Designing a nanobody against a Corynebacterium DUF4333 protein

The target is a DUF4333 domain-containing protein from Corynebacterium, possibly just one domain of it. The site lies mostly on strands, where acidic side chains mix with hydrophobic ones.

Target sequence: MSVSRTSAAVGVFALALFVGGCSTSADLGGTYTKVESAGEESLTSTLTIDGGDCTLHHVAEPENVEADEACTVDGDNLIFTADSAETRLPVTQTDEGDLRIGLGDGELYQKSH

Starting nanobody: EVQLLESGGGEVQPGGSLRLSCAASGFTIFLYDMSWYRQAPGKQREWVSVISRQGEIQYAESVKGRFTISRDNAKNTLYLQMSSLRAEDTAVYYCAKFLGFYFSRGPSDVDYWGQGTLVTVKP

Computed backbone of the complex, before any changes:
């Protein structure tokens, strides 16, 4: 009964499949920041990627207005869902480990340490 | 304080043209994704077009080829040039500012709305 108890195989099977599914997302893991300015006005956007999930946080100054946007990573796209609609933004990693995000050539987000 | 003031609406015959303007104040337009929405009587507000802060442009399928979004950063103003107008284009048109990326065609991610300008295409 004990050895034919493939409980360990079932446990390994389930755990291995979930771990394997996250490996591609881990390549983009980290925190990335973009700052744009016009005079004394600025917008700071911080993207945090952890596994297949992400959060994009914005701070507009001097007003100190903030917003968060949740996303998921799907290959080379960030997926945002709002109002029952899905928006896909392309993401490309640079040789320096930074990200370019969005339509066209994308906006540069610099990796933080 | 942030304000968005639309203008340029009015009555027009089918096949006619209008140019809508959205004068922005209290913020610098090119730092943000900007879009046009519209709301027909008895319907939900729907997305029409977006121009990203990088200048990338998208249109709703129903207006593609007839409408042109643009901006003038020196005047801090967003535009919608509408041509080949149809009865189904009758709506109140709204300018919208996003704090982050434009993420969906729905209105829930809009940071600020304008008050709207009415476009009526006569039957």
């Amino acid at each position: 009964m004990s050895v034919s108890r493939t409980s360990a195989a079932v446990g390994v099977f389930a755990l291995a499949l979930f771990v394997g599914g996250c490996s591609t997302s881990a390549d983009l893991g980290g925190t990335y920041t973009k700052v744009e300015s016009a005079g004394e006005e600025s917008l700071t956007s911080t993207l945090t990627i952890d596994g297949g999930d992400c959060t994009l946080h914005h701070v507009a100054e001097p007003e100190n207005v903030e917003a968060d946007e949740a996303c998921t990573v799907d290959g080379d796209n960030l997926i945002f869902t709002a109002d029952s609609a899905e928006t896909r933004l392309p993401v490309t990693q640079t040789d320096e480990g930074d990200l370019r995000i969005g339509l066209g050539d994308g906006e540069l987000y610099q990796k933080s340490h | 304080e942030v304000q968005l003031l639309e203008s340029g609406g009015g009555e027009v015959q089918p096949g006619g043209s209008l140019r809508l303007s959205c004068a922005a104040s209290g913020f610098t337009i090119f730092l943000y994704d900007m879009s046009w929405y519209r709301q027909a009587p008895g319907k939900q507000r729907e997305w029409v077009s977006v121009i990203s802060r990088q200048g990338e442009i998208q249109y709703a399928e129903s207006v593609k080829g007839r409408f042109t979004i643009s901006r003038d950063n020196a005047k801090n103003t967003l535009y919608l040039q509408m041509s080949s107008l149809r009865a189904e284009d009758t709506a109140v048109y709204y300018c919208a500012k996003f704090l982050g990326f434009y993420f969906s065609r729905g209105p829930s991610d809009v940071d600020y709305w304008g008050q709207g300008t009415l476009v009526t295409v006569k039957p």

Every structure and outcome here is a computed prediction, and none comes from an experiment. Residues are numbered sequentially along each chain, not by an antibody scheme. Substitutions are always in the nanobody, whose binding loops are CDR1, CDR2 and CDR3. Each variant is compared with the parent sequence, the best design so far, and its substitutions are kept only if it improves on that parent.

1. What do Phe30Val and Leu31Phe in CDR1 do alongside Arg53His and Gln54Leu in CDR2? The original CDR1 pair covers target Glu36, Ala38 and Glu41, Arg53 lies near target Lys34, and Gln54 hydrogen-bonds to the backbone of target Gly106. The variant is a poorer predicted binder. It has no reliable pose, so the cause cannot be traced.

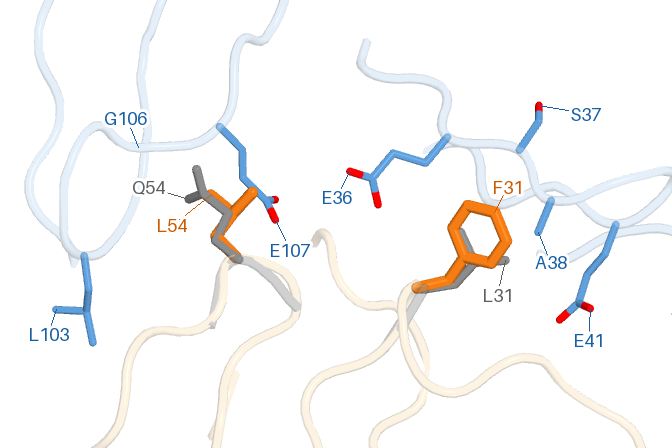
Leu31Phe and Gln54Leu are overlaid on the parent's pose near target Glu36, Glu41 and Glu107, with old side chains gray, new ones orange and target residues blue. In every panel, a dashed line is a polar contact in that particular model; the text counts only contacts that most of the models share.

2. How do Phe30Ser and Glu56Ile fare, replacing residues that rest on target Ala38 and Leu103, respectively? The variant scores about level with the parent sequence. Ile56 still meets target Leu103, while Ser30 has no lasting contact, suggesting that the ring at position 30 contributes little.

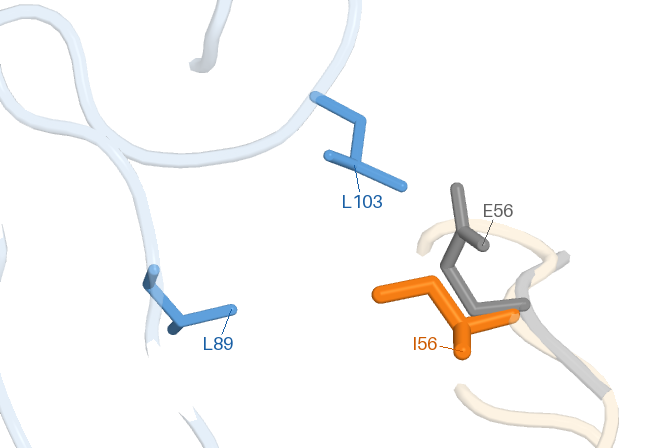
Glu56Ile is shown near target Leu89 and Leu103, with the parent overlaid on the new pose.

3. In CDR3, Gly100 grazes target His58 and Glu69, and Ser104 lies against target Ala82, so what follows from Gly100His and Ser104Thr? The calculation disfavors the pair and cannot place the binder with confidence. Both substitutions add bulk, but which one matters is unknown.

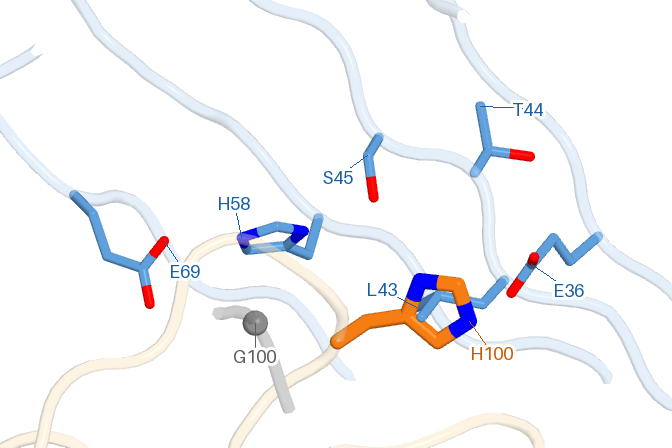
Gly100His is overlaid on the parent's pose near target His58 and Glu69.

4. What about Phe30Val, Phe103Leu and Gly106Lys? Phe30 touches target Ala38, Phe103 sits on target Phe80, Thr87 and Leu89, and the binder's Gly106 brushes target Asp83. This variant underperforms in silico, with no dependable pose. This parent may need the ring at 103 to cover that largely hydrophobic patch, though the substitution is not tested alone.

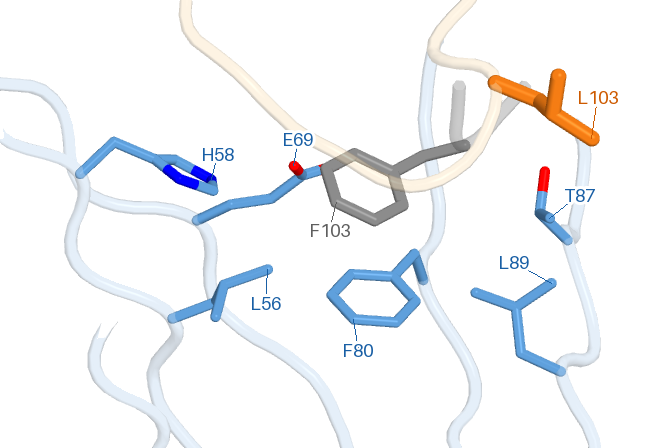
Phe103Leu is shown with target Phe80, Thr87 and Leu89.

5. How do Leu31Tyr and Tyr102Asn compare, given that Leu31 lies against target Glu36, Ala38 and Glu41, while Tyr102 only skims target Thr87? The variant is expected to be a weaker binder. Its placement is too uncertain for contacts to explain why.

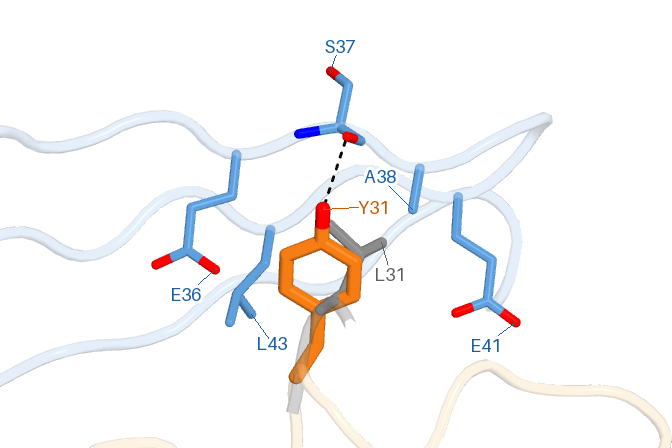
Leu31Tyr is shown with target Glu36, Ala38 and Glu41.

6. What happens with Phe101Leu and Phe103Pro, which remove rings that together cover target Leu56, Phe80, Thr87 and Leu89? The variant scores below the parent sequence, and no trustworthy pose emerges. Lost hydrophobic surface may be responsible, or proline may disturb the backbone hydrogen bond from position 103 to target Thr87.

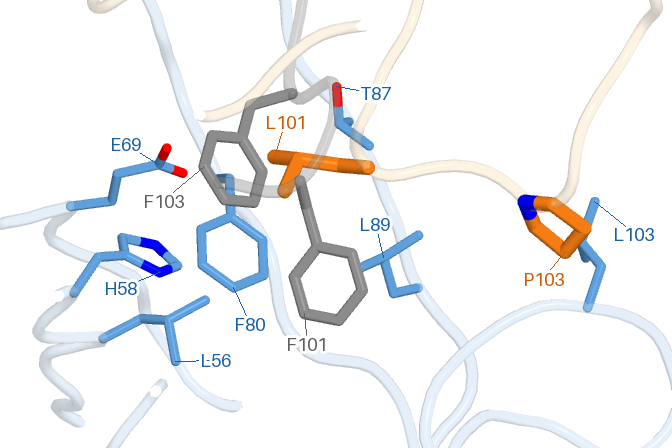
Phe101Leu and Phe103Pro appear with target Leu56, Phe80, Thr87 and Leu89.

7. Arg53 sits near the like-charged target Lys34, and Ser108 in CDR3 hydrogen-bonds to target Asp83, so what do Arg53Glu and Ser108Asp bring? They give a poorer predicted binder with an unresolved pose. The new carboxylates could be repelled by target Glu36 and Asp83.

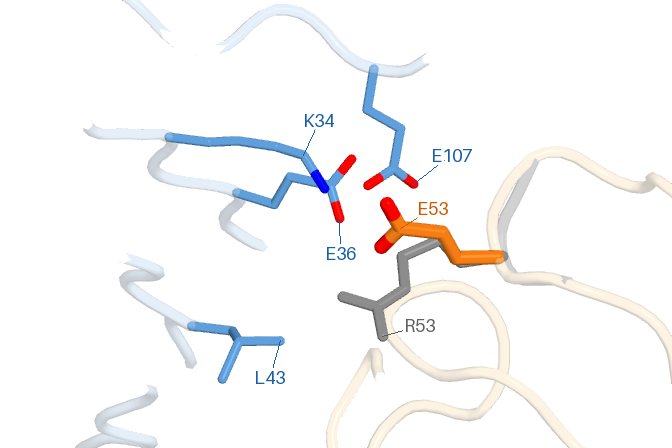
Arg53Glu is overlaid on the parent's pose near target Lys34 and Glu36.

8. What comes of Asp33Asn in CDR1 with Phe101Leu and Tyr102Ile? Asp33 has no stable contact, Phe101 rests on target Leu56 and Leu89, and Tyr102 hardly reaches target Thr87. The variant is favored by the calculation and becomes the parent sequence. Leu101 keeps both hydrophobic partners, Ile102 settles against target Glu69, Phe80 and Thr87, and both backbones hydrogen-bond to Glu69. Asn33 stays out of contact, while Arg53 gains a salt bridge to target Glu36. A better-seated CDR3 is a plausible reason, though no single substitution can be credited.

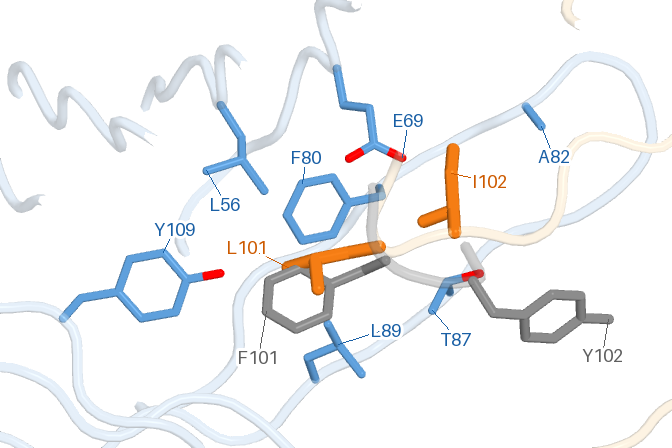
Phe101Leu and Tyr102Ile appear with target Leu56, Glu69, Phe80 and Thr87.

9. How does the loop respond to Leu99Ile and Gly100Arg? Leu99 spans target Leu43, His58, Ala60 and Val65 through Ala67, whereas Gly100 only grazes target His58 and Glu69. The variant is a far better predicted binder, and both substitutions are kept. Ile99 touches less of the target, but Arg100 lies along target Ala67 and Glu69 and hydrogen-bonds to the backbone of target Asp68. A long, positive side chain on this acidic stretch seems the likelier contributor.

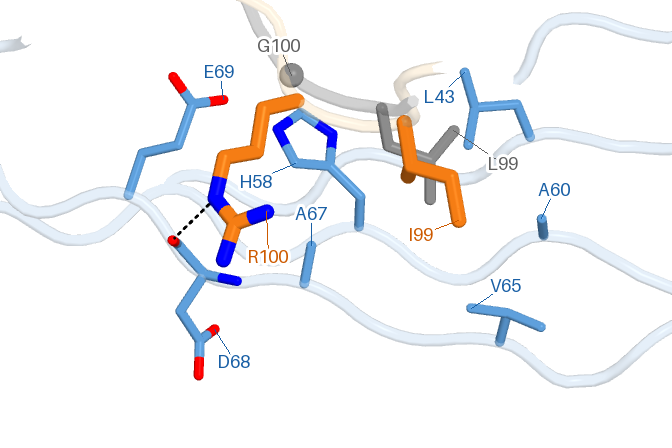
Leu99Ile and Gly100Arg appear with target His58, Val65, Asp68 and Glu69.

10. What if Arg100Gly and Leu101Phe restore the starting residues, where Arg100 lines target Ala67 through Glu69 and Leu101 meets target Leu56? The variant scores below the parent sequence. Phe101 keeps the backbone bond to target Glu69 and reaches target Phe80 and Leu89, but Gly100 makes only glancing contact. Losing arginine's interactions probably contributes.

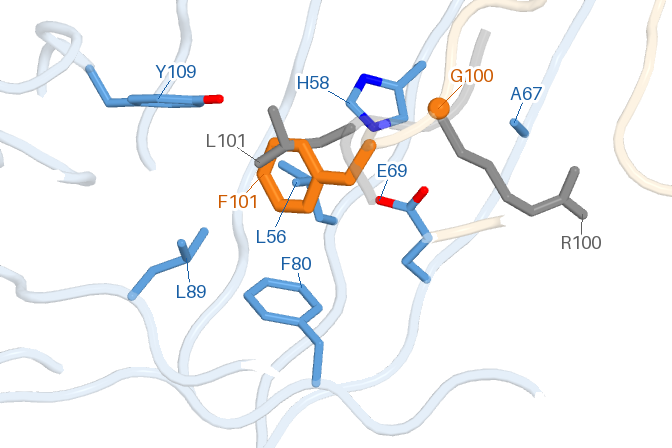
Leu101Phe and Arg100Gly appear with target Leu56, Ala67, Glu69 and Phe80.

11. What is the effect of Phe30Ser, Ile57Thr, Ile99Leu and Ile102Phe? Phe30 skims target Ala38, and Ile57 in CDR2 has no steady partner. Ile99 meets target His58, Val65 and Ala67, and Ile102 meets target Glu69, Phe80 and Thr87. The calculation strongly disfavors this set. Ser30 and Thr57 lack stable contacts, Leu99 trades target His58 for Glu66, and Phe102 reaches target Ala82. Ser104 and Arg105 lose their hydrogen bonds to target Asp83, so the larger ring may displace the loop.

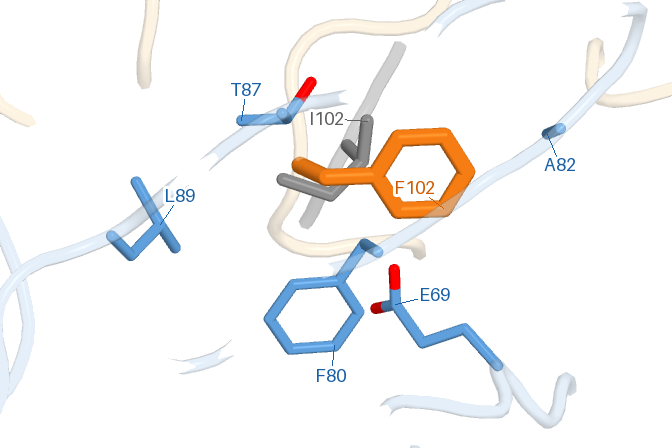
Ile102Phe is shown with target Glu69, Phe80, Ala82 and Thr87.

12. And Arg53Lys with Ile99Leu, when Arg53 only brushes target Glu36 and Leu43, and Ile99 rests on target His58, Val65 and Ala67? This variant outperforms the parent sequence in silico and replaces it. Lys53 forms a salt bridge with target Glu36 despite nearby target Lys34, and Leu99 adds target Ala60 and Glu66. Either the charge pairing or leucine's broader packing could account for the gain.

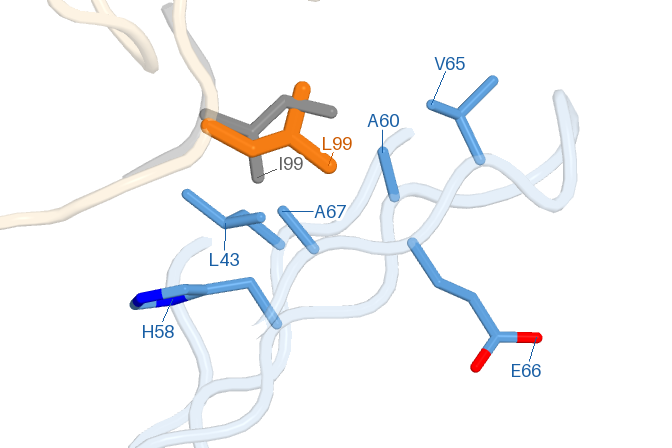
Ile99Leu is shown with target His58, Ala60, Val65 and Glu66.

13. Do Glu56Ile and Asp111Glu matter, given that Glu56 now has no steady contact and Asp111 in CDR3 lightly touches target Glu66 and Ala67? The variant is expected to be a much weaker binder. Ile56 finds no partner and Glu111 grazes target Val65 and Ala67, so the contacts do not explain the drop. Glu56Ile is tolerated in variant 2, which casts suspicion on Glu111, although the parent differs.

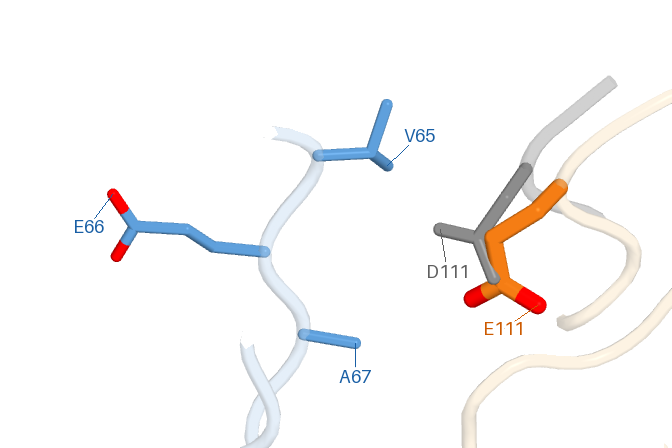
Asp111Glu is shown with target Val65, Glu66 and Ala67.

14. Where do Leu31Arg, Ile57Thr, Leu99Val and Arg105Lys lead? Leu31 contacts target Glu36, Ala38 and Glu41, Ile57 has no partner, Leu99 covers the patch around target Val65, and the Arg105 backbone bonds to target Asp83. Predicted binding is essentially unchanged, so the parent sequence stays. Arg31 forms salt bridges with target Glu36 and Glu41, Lys105 adds packing against target Asp83, and Val99 retains only target His58 and Ala67. Gains and losses may cancel.

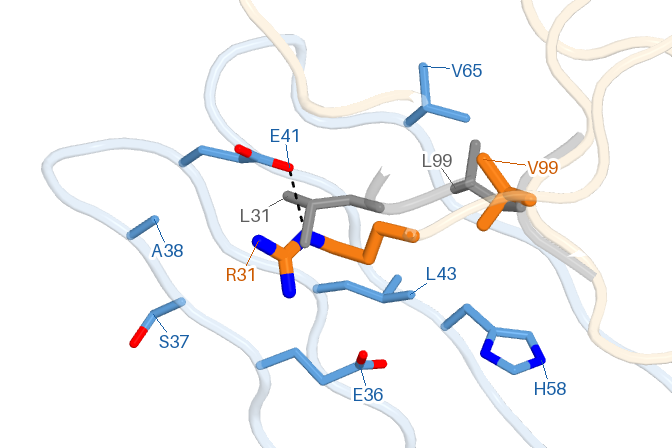
Leu99Val and Leu31Arg appear with target Glu36, Glu41, His58 and Val65.

15. What do Gly106Asp and Asp111Glu change, where the binder's Gly106 backbone bonds to target Asp83 and Asp111 skims target Glu66 and Ala67? The pair underperforms in silico. Asp106 loses the hydrogen bond, and Glu111 makes no lasting contact. Either could matter, though Glu111 is the feature shared with variant 13.

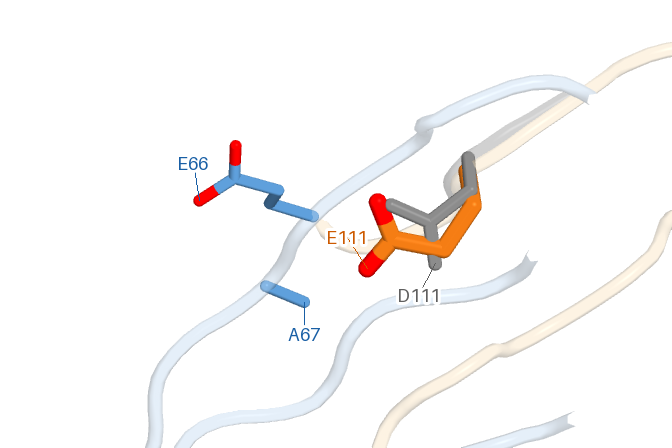
Asp111Glu is shown with target Glu66 and Ala67.

16. How do Phe27Leu in CDR1 and Ile102Tyr fare? Phe27 brushes target Glu41 and Glu63, while Ile102 sits on target Phe80, Thr87 and Leu89. The result is a poorer predicted binder. Leu27 grazes only target Glu41. Tyr102 keeps its backbone bond but exchanges target Thr87 and Leu89 for packing against Glu69 and Ala82. As in variant 11, a ring seems to fit here less well than isoleucine.

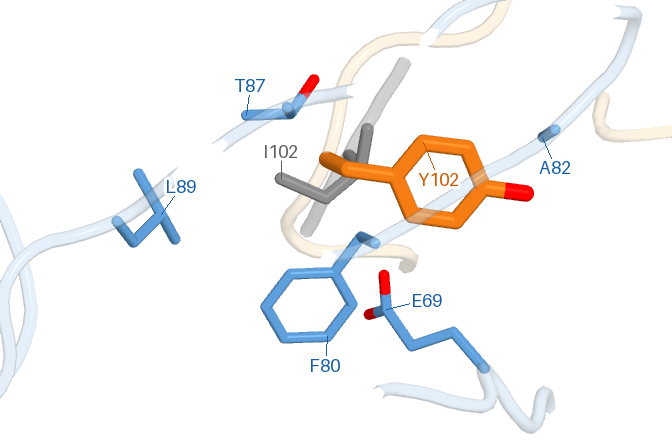
Ile102Tyr is shown with target Phe80, Ala82, Thr87 and Leu89.

17. What results from Phe27Met, Leu101Trp, Ser104Phe and Arg105Tyr? Phe27 skims target Glu41 and Glu63, Leu101 meets target Leu56 and Leu89, and Ser104 and Arg105 hydrogen-bond to target Asp83. The calculation disfavors the variant, and the pose shifts. Trp101 additionally reaches target Phe80, Ile101 and Tyr109, but Phe104 and Tyr105 move toward target Val10 and Ala8. Losing their bonds to Asp83 may outweigh the added packing.

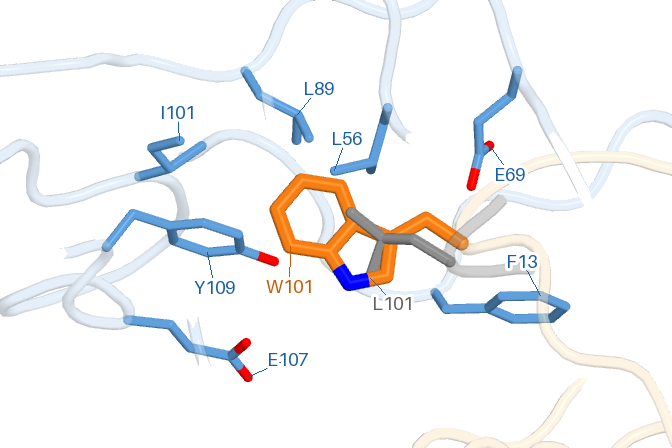
Leu101Trp is shown near target Leu56, Leu89, Ile101 and Tyr109, with the parent overlaid on the new pose.

18. What about Ser52Thr in CDR2 with Phe103Pro, Arg105Lys and Gly106Asp? Ser52 has no stable contact, Phe103 now only grazes target Ala82, and the backbones at 105 and 106 bond to target Asp83. The variant scores above the parent sequence and takes its place. Lys105 keeps its bond and also lies against Asp83, which Pro103 and Asp106 merely brush, while Thr52 stays clear. These contacts explain little. Proline may steady the loop, and may be affordable here, unlike in variant 6, because Ile102 now covers target Phe80 and Thr87.

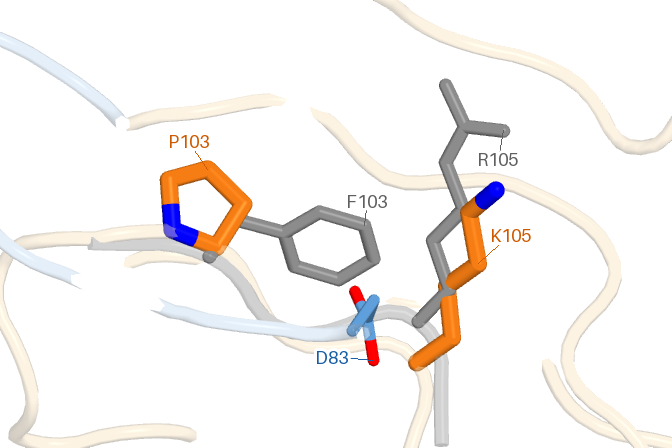
Arg105Lys and Phe103Pro appear with target Asp83.

19. How do Leu31Arg and Leu99Ile combine, when Leu31 rests on target Ala38 and Glu41, and Leu99 spans target Leu43, His58, Ala60 and Val65 through Ala67? A weaker binder is expected. Arg31 forms a salt bridge with target Glu41, but Ile99 loses target Leu43, Thr28 loses target Ala38 and Tyr32 loses target Ala60. The charge pair apparently does not repay the lost packing.

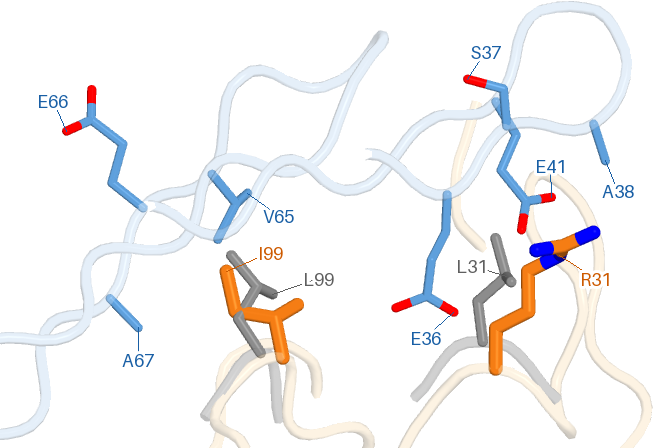
Leu99Ile and Leu31Arg appear with target Ala38, Glu41, Val65 and Ala67.

The best design overall is variant 18, a far better predicted binder than the start, with a confidently modelled interface. It carries Asp33Asn, Ser52Thr, Arg53Lys, Gly100Arg, Phe101Leu, Tyr102Ile, Phe103Pro, Arg105Lys and Gly106Asp, with position 99 back at leucine.

Final sequence: EVQLLESGGGEVQPGGSLRLSCAASGFTIFLYNMSWYRQAPGKQREWVSVITKQGEIQYAESVKGRFTISRDNAKNTLYLQMSSLRAEDTAVYYCAKFLRLIPSKDPSDVDYWGQGTLVTVKP

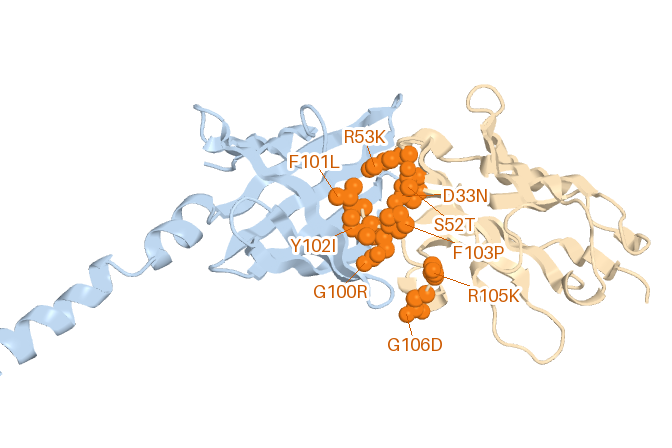
The whole final complex is shown with the target pale blue, the binder pale orange and side chains that differ from the start as orange spheres.

The predictions favor an interface carried by CDR3, although substitutions always come in groups and individual preferences remain inferences. Leucine at 99 covers the patch around target His58 and Val65, and arginine at 100 pairs with target Glu69. Aliphatic side chains at 101 and 102 meet target Leu56, Phe80 and Thr87 while their backbones bond to Glu69, and Lys105 holds target Asp83 through a backbone bond and packing. Around this core, Thr28 hydrogen-bonds to target Glu41, Leu31 and Tyr32 supply packing, and Lys53 and Lys97 form salt bridges with target Glu36 and Glu63, respectively. The predictions lean against glycine at 100, aromatic rings at 101 and 102, glutamate at 111, and bulky residues that draw positions 104 and 105 away from target Asp83.